Student: An arginine stands out at this site, just ahead of a helical stretch rich in small side chains. The target is the uncharacterized protein AF_1218 from Archaeoglobus fulgidus.

Its sequence is: MNGEVESRLRKYLERDKNGLRRELLRVLLEGKKFTTSEIHDILSRRGYSISPRGVSAMVGLISARLGILKTELGEKNRYYLKSEYADLVRKIVEEFE

The starting design, a 67-residue minibinder, is: SPIDILLELIEDEKANLTDEEVAIVEKLLATLLRMEEKGESLTFEEVYNILAKKKGRLAELFKKRAQ

Structure prediction before any mutation:
């Protein structure tokens, strides 16, 4: 189980040419629940050029392919890392720095 | 894979996708990811054809990045 997630996470980050994928995961590692709009605002302030819809696409892919996110339902959905994967995500992100 | 290429188009600043083009890609990505969860997929040609019907420029960007 963790070996499959680790492998997918490495493959995901291997294609991260501009650091955007790493930075999105770093935002999620802060341990807060975020709407995609909040993630977009953070990434924009950190100098990343991506549209709000682009952030939604990235979050959707991370959720569906990596299986590392939980969704808190509400007026606007909020996303956060599953606690059991936080250490793994931190380890792998650091390897690509 | 077609999913990887579409995501890279959204992430690539140099692709200069319009808001309409991003919306098309985002919606198609959502569909393809739902299909993947059910063990289904579309071929490169099927994705290319869907894009070509919506926006020819987007289909060509997709094709070029796939090479």
């Amino acid at each position: 189980m963790n070996g499959e997630v680790e492998s997918r996470l490495r493959k995901y980050l291997e294609r991260d040419k501009n650091g955007l994928r790493r930075e999105l995961l770093r935002v999620l590692l802060e341990g807060k629940k975020f709407t995609t709009s909040e993630i977009h605002d953070i990434l924009s302030r950190r100098g990343y050029s991506i549209s709000p819809r682009g952030v939604s696409a990235m979050v959707g892919l991370i959720s569906a392919r990596l299986g590392i996110l939980k969704t808190e339902l509400g007026e606007k959905n909020r996303y956060y890392l599953k606690s059991e994967y936080a250490d793994l995500v931190r380890k792998i992100v650091e390897e690509f720095e | 894979s077609p999913i990887d290429i579409l995501l890279e188009l959204i992430e690539d600043e140099k692709a200069n996708l319009t808001d309409e083009e991003v919306a098309i890609v985002e919606k198609l990505l959502a569909t393809l990811l739902r299909m993947e969860e059910k063990g289904e997929s579309l071929t490169f040609e099927e994705v290319y054809n869907i894009l070509a019907k919506k926006k020819g420029r987007l289909a060509e960007l997709f094709k070029k990045r796939a090479q």

How should I read the comparisons?

Tutor: That arginine is the target's Arg53. Every structure and outcome here comes from a computed prediction of the interface, and none is confirmed by experiment. Each candidate is made from the current lead and ranked against it.

Student: What happens with Leu7→Val in the binder's first helix and Glu26→Trp in its second?

Tutor: The starting design has no reliable placement on the target, so neither original residue has contacts to describe. Predicted binding is probably weaker. This candidate cannot be placed reliably either, which leaves the cause open, and the start remains the current lead.

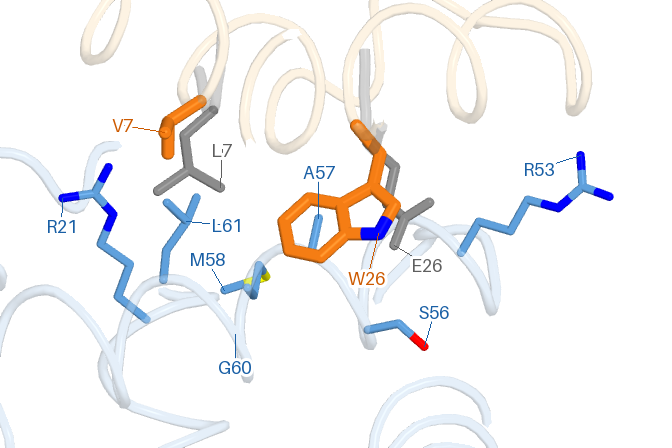
Leu7→Val and Glu26→Trp, with old side chains in gray, new ones in orange and target residues, including Arg21, Arg53 and Leu61, in blue. Here and below, any dashes link polar atoms that lie close in one sampled model; the text follows the consensus of the predictions, so the two can differ.

Student: And Leu7→Ala with Ala30→Phe, in the second helix?

Tutor: Again the old contacts are unknown. The candidate scores far above the start and becomes the current lead. It has a defined position, with Phe30 against the target's Ala57 and Gly60, and Ala7 grazing the target's Arg21 and Leu61. A smaller residue 7 may let the helix approach while the ring covers a flat patch, but neither mutation can be credited alone.

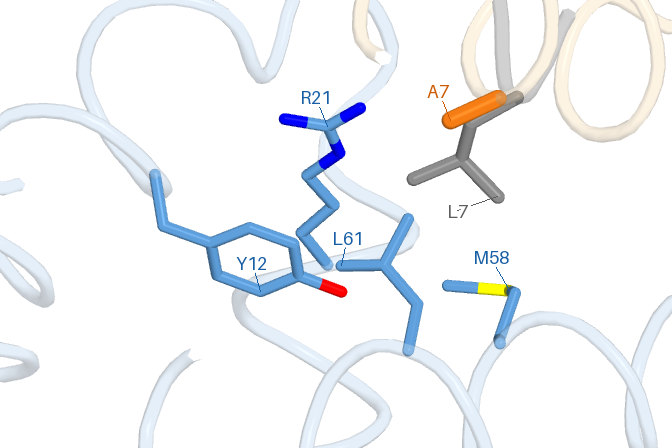
Leu7→Ala, with the target's Tyr12, Arg21, Met58 and Leu61.

Student: What does Val22→Gln do?

Tutor: Val22, in the binder's second helix, rests on the target's Arg53. Replacing it here is predicted to be very harmful, and the mutation is dropped. Gln22 still meets Arg53, and new hydrogen bonds join binder Glu13 to target Ser49 and the backbone of binder Asp19 to Arg53. However, binder Ile10 leaves target Gly54, and binder Glu11 loses target Asn18 and Leu20. The binder seems to shift at the expense of its first helix.

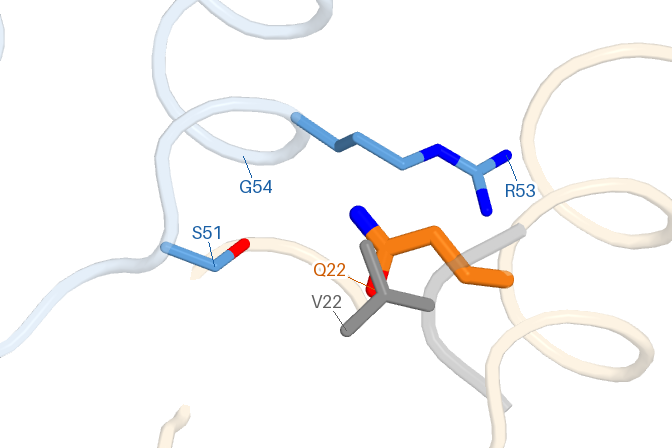
Val22→Gln, with the target's Ser51, Arg53 and Gly54.

Student: How about Ile3→Thr?

Tutor: Ile3, early in the first helix, lies against the target's Arg65. The mutation is predicted to be harmless but brings no gain, so it is not kept. Thr3 holds the same contact, suggesting that a smaller side chain suffices. Elsewhere, binder Glu11 loses its backbone hydrogen bond to target Asn18, binder Leu29 leaves target Leu61, and the binder's own Arg65 nears the like-charged target Lys17, all without evident net cost.

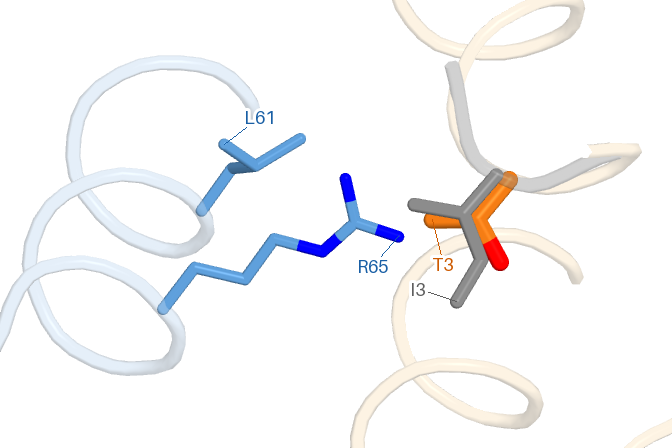
Ile3→Thr, with the target's Leu61 and Arg65.

Student: What comes of Glu8→Asp together with Glu13→Pro?

Tutor: Glu8, in the first helix, forms a salt bridge with the target's Arg15, and Glu13, in a loop, leans on the target's Ser49. Predicted binding is stronger, and both mutations enter the current lead. Asp8 pairs with the target's Arg15, Lys17 and Arg21, while Pro13 only brushes its Asn18 and Ser49. The shorter acid may sit better in that positive cluster, and proline may stiffen the loop, though their shares cannot be separated.

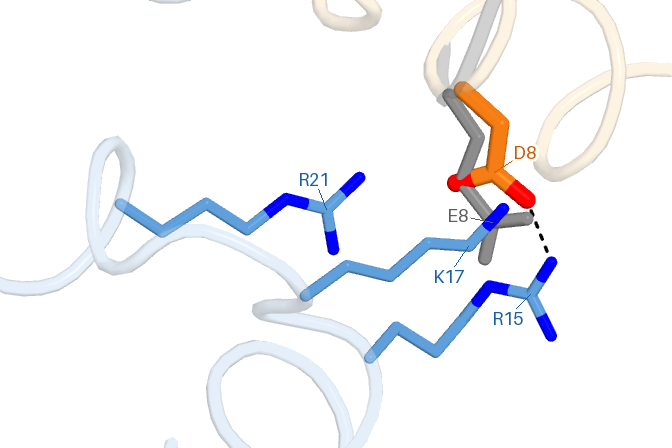
Glu8→Asp, with the target's Arg15, Lys17 and Arg21.

Student: Suppose Ile3→Thr and Val22→Gln come together?

Tutor: Ile3 touches target Arg65, and Val22 touches target Arg53. This candidate scores far below the current lead. Thr3 keeps its partner, while Gln22 trades Arg53 for a hydrogen bond to target Ser51. Binder Ala23 also leaves Arg53, and binder Glu26 exchanges target Ser56 and Ala57 for the backbone of target Gly54. Despite some new contacts, the second helix appears less well seated.

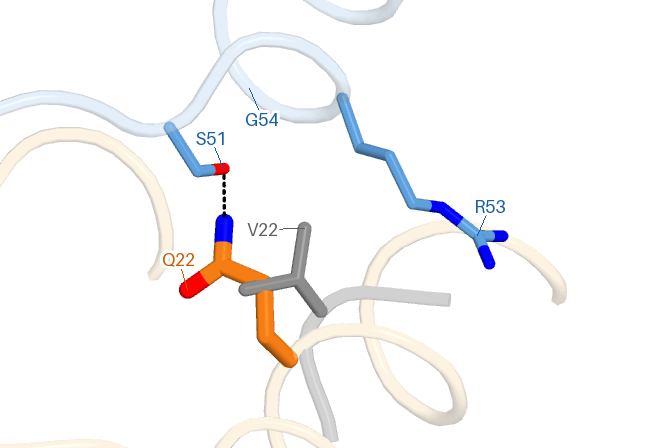
Val22→Gln, shown beside target residues Ser51, Arg53 and Gly54.

Student: What about Glu11→Ile with Leu33→Trp?

Tutor: Glu11, in the first helix, nestles against the target's Leu20, Arg21 and Met58 and forms a salt bridge with that arginine. Leu33, in the second, covers the target's Leu61, Ala64 and Arg65. Predicted binding is much weaker, and the binder's position becomes uncertain. Losing the charge pair, crowding the interface with tryptophan, or both could be responsible.

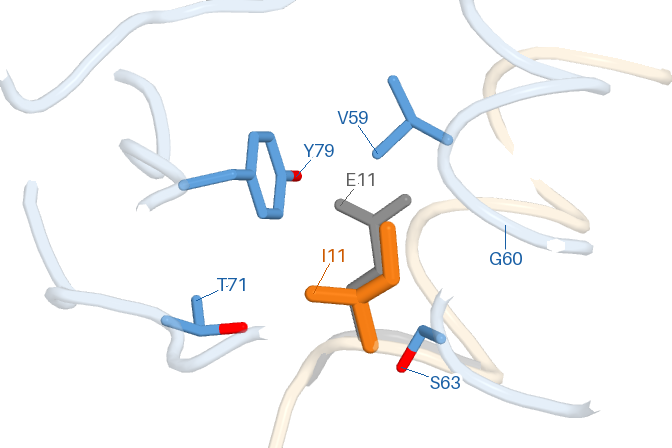
Glu11→Ile, with the old binder laid onto the new pose and the target's Val59, Gly60, Ser63, Thr71 and Tyr79 drawn.

Student: And Val22→Gln paired with Glu37→Lys?

Tutor: Val22 sits on target Arg53, while Glu37, further along the second helix, just reaches target Ala64. The pair is predicted to be harmful and is set aside. Lys37 finds no lasting partner, and Gln22 hydrogen-bonds to target Ser51. Binder Ala23 again loses Arg53 and binder Glu26 loses target Ser56, which may account for the decline.

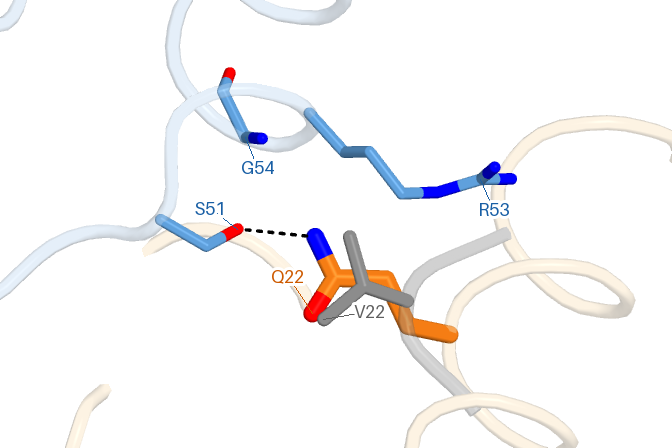
Val22→Gln, with Ser51, Arg53 and Gly54 of the target.

Student: How does Val22→Gln fare with Leu29→Ile?

Tutor: These second-helix residues contact the target's Arg53 and Leu61, respectively. Predicted binding is probably weaker, so the current lead stands. Gln22 turns to target Ser51, and Ile29 only skims target Ala57. A hydrogen bond may not repay the packing surrendered at both positions.

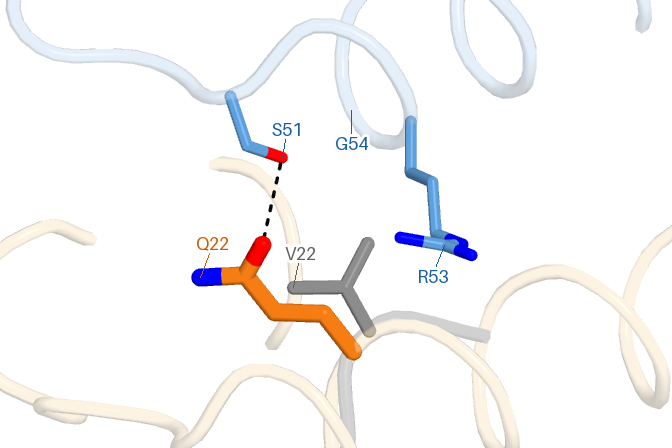
Val22→Gln, drawn with the target's Ser51, Arg53 and Gly54.

Student: What follows from Glu11→Gln and Phe30→Gly?

Tutor: Glu11 has its salt bridge to target Arg21, alongside target Leu20 and Met58, and Phe30 covers target Ala57 and Gly60. The candidate scores far below the current lead, and no dependable arrangement emerges. Glutamine removes the charge, while glycine removes a side chain and tends to loosen helices, so either could be at fault.

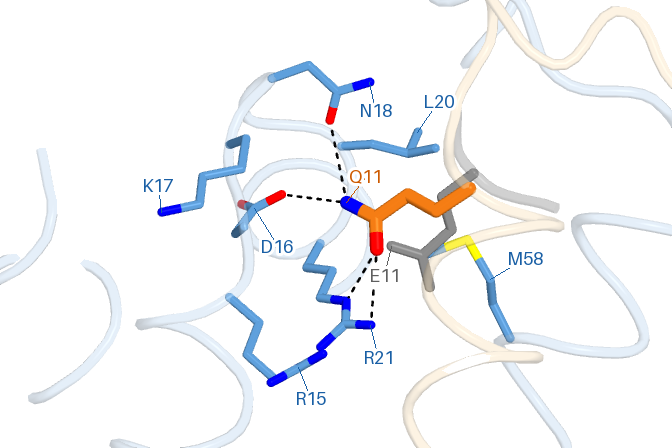
Glu11→Gln, with target residues including Asn18, Leu20, Arg21 and Met58.

Student: What about Phe30→Lys?

Tutor: Here too the ring starts over the target's Ala57 and Gly60. The mutation is predicted to be slightly helpful and joins the current lead. Lys30 donates a hydrogen bond to the target's Ser56. An aromatic ring is apparently dispensable when a long, helix-friendly side chain can reach a polar partner.

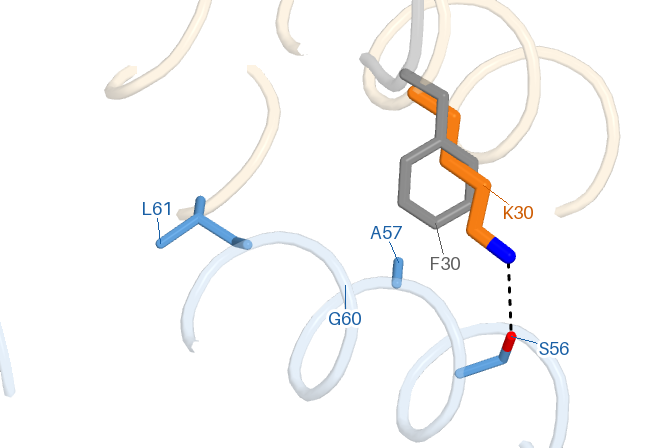
Phe30→Lys, with the target's Ser56, Ala57, Gly60 and Leu61.

Student: And Glu11→Asp with Glu26→Asp?

Tutor: Glu11 still lies among target Leu20, Arg21 and Met58. Glu26 rests against target Arg53 and Ala57, with a salt bridge to the former and a hydrogen bond to target Ser56. Predicted binding is far weaker, and the binder can no longer be placed with confidence. Both charges survive, so reach may matter at one or both positions, although aspartate also suits helices less well.

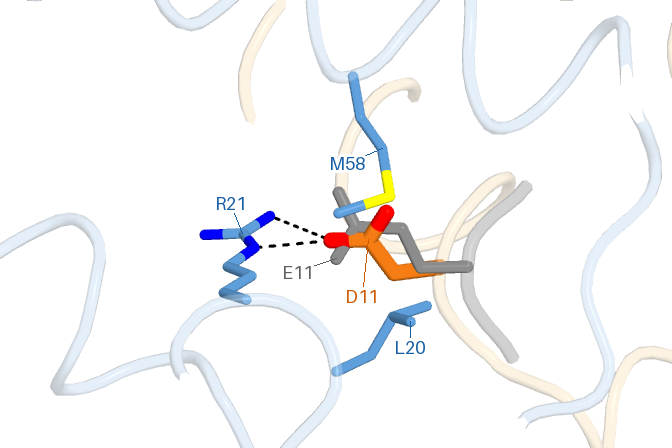
Glu11→Asp, with the target's Leu20, Arg21 and Met58.

Student: What does Ile3→Thr do with Lys30 in the binder?

Tutor: Ile3 remains against target Arg65. The candidate scores about level with the current lead and is not carried forward. Thr3 preserves that contact, while binder Glu26 loses target Ala57 and Lys30 loses its bond to target Ser56. That cautions against giving this hydrogen bond much weight.

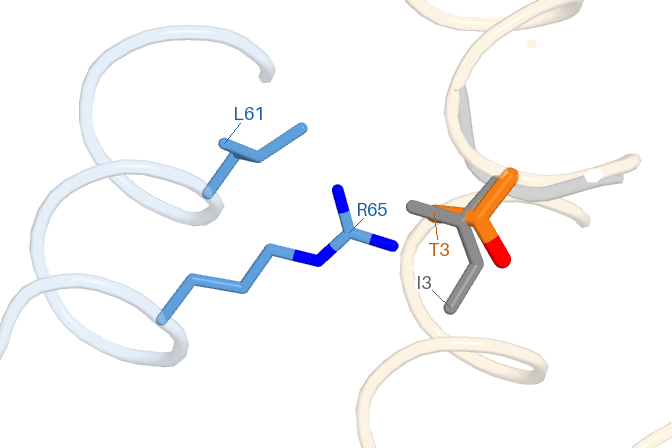
Ile3→Thr, shown beside target residues Leu61 and Arg65.

Student: And Val22→Gln in this background?

Tutor: Val22 lies on target Arg53, as before. Predicted binding is slightly stronger, and the mutation is kept. Gln22 now both hydrogen-bonds to target Ser51 and stays against Arg53, whereas earlier candidates manage only one or the other. Binder Asp19 gains a salt bridge to Arg53, and binder Ile10 and Pro13 settle on target Ala57 and Ser49, though binder Glu26 leaves Ala57. Every earlier Gln22 candidate carries Phe30, so Lys30 may permit this seating, but those candidates differ in other ways too.

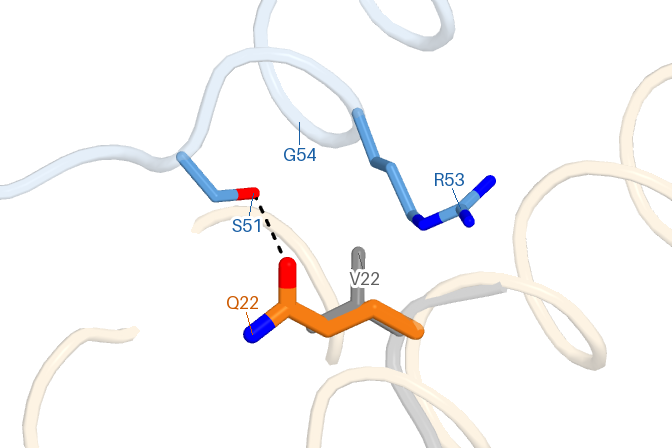
Val22→Gln, together with the target's Ser51, Arg53 and Gly54.

Student: Which design ranks highest overall?

Tutor: That one, which scores far above the start. It differs from it by Leu7→Ala, Glu8→Asp, Glu13→Pro, Val22→Gln and Ala30→Lys.

Its sequence is: SPIDILADLIEDPKANLTDEEQAIVEKLLKTLLRMEEKGESLTFEEVYNILAKKKGRLAELFKKRAQ

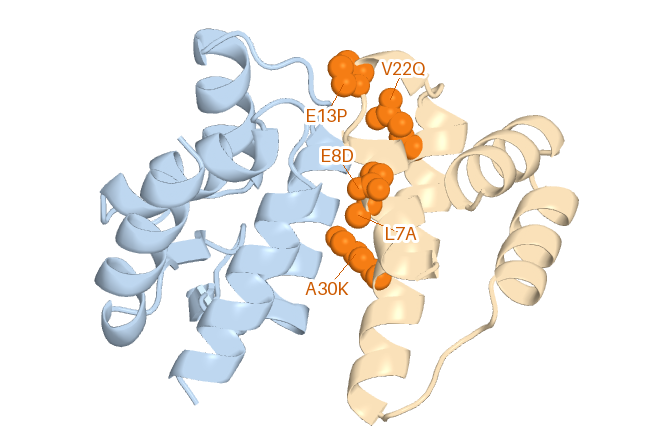
The whole final complex, with the target in pale blue, the binder in pale orange and side chains that differ from the start as orange spheres.

Student: So what does this target want from a binder?

Tutor: The predictions favor acids facing its arginines: binder Asp8 with target Arg15 and Arg21, Glu11 with Arg21, Asp19 and Glu26 with Arg53, and Asp4 and Glu36 with Arg65. Among these sits nonpolar packing, with binder Ile10 on target Gly54 and Ala57, Ala23 on Arg53, and Leu33 on Leu61, Ala64 and Arg65.

The favored binder also has a small residue at 7 and proline at 13, though neither is assessed alone. Position 3 accepts isoleucine or threonine, position 30 slightly prefers lysine to phenylalanine, and glutamine at 22 is favored only where it reaches target Ser51 without giving up Arg53.

The predictions disfavor shifts that pull the binder's second helix off Arg53 or its Glu11 off target Leu20. They also argue for keeping Glu11 long and charged, since every candidate replacing it has much weaker predicted binding. Those candidates also bring Trp33, Gly30 or Asp26 into the binder, so these substitutions deserve the same caution.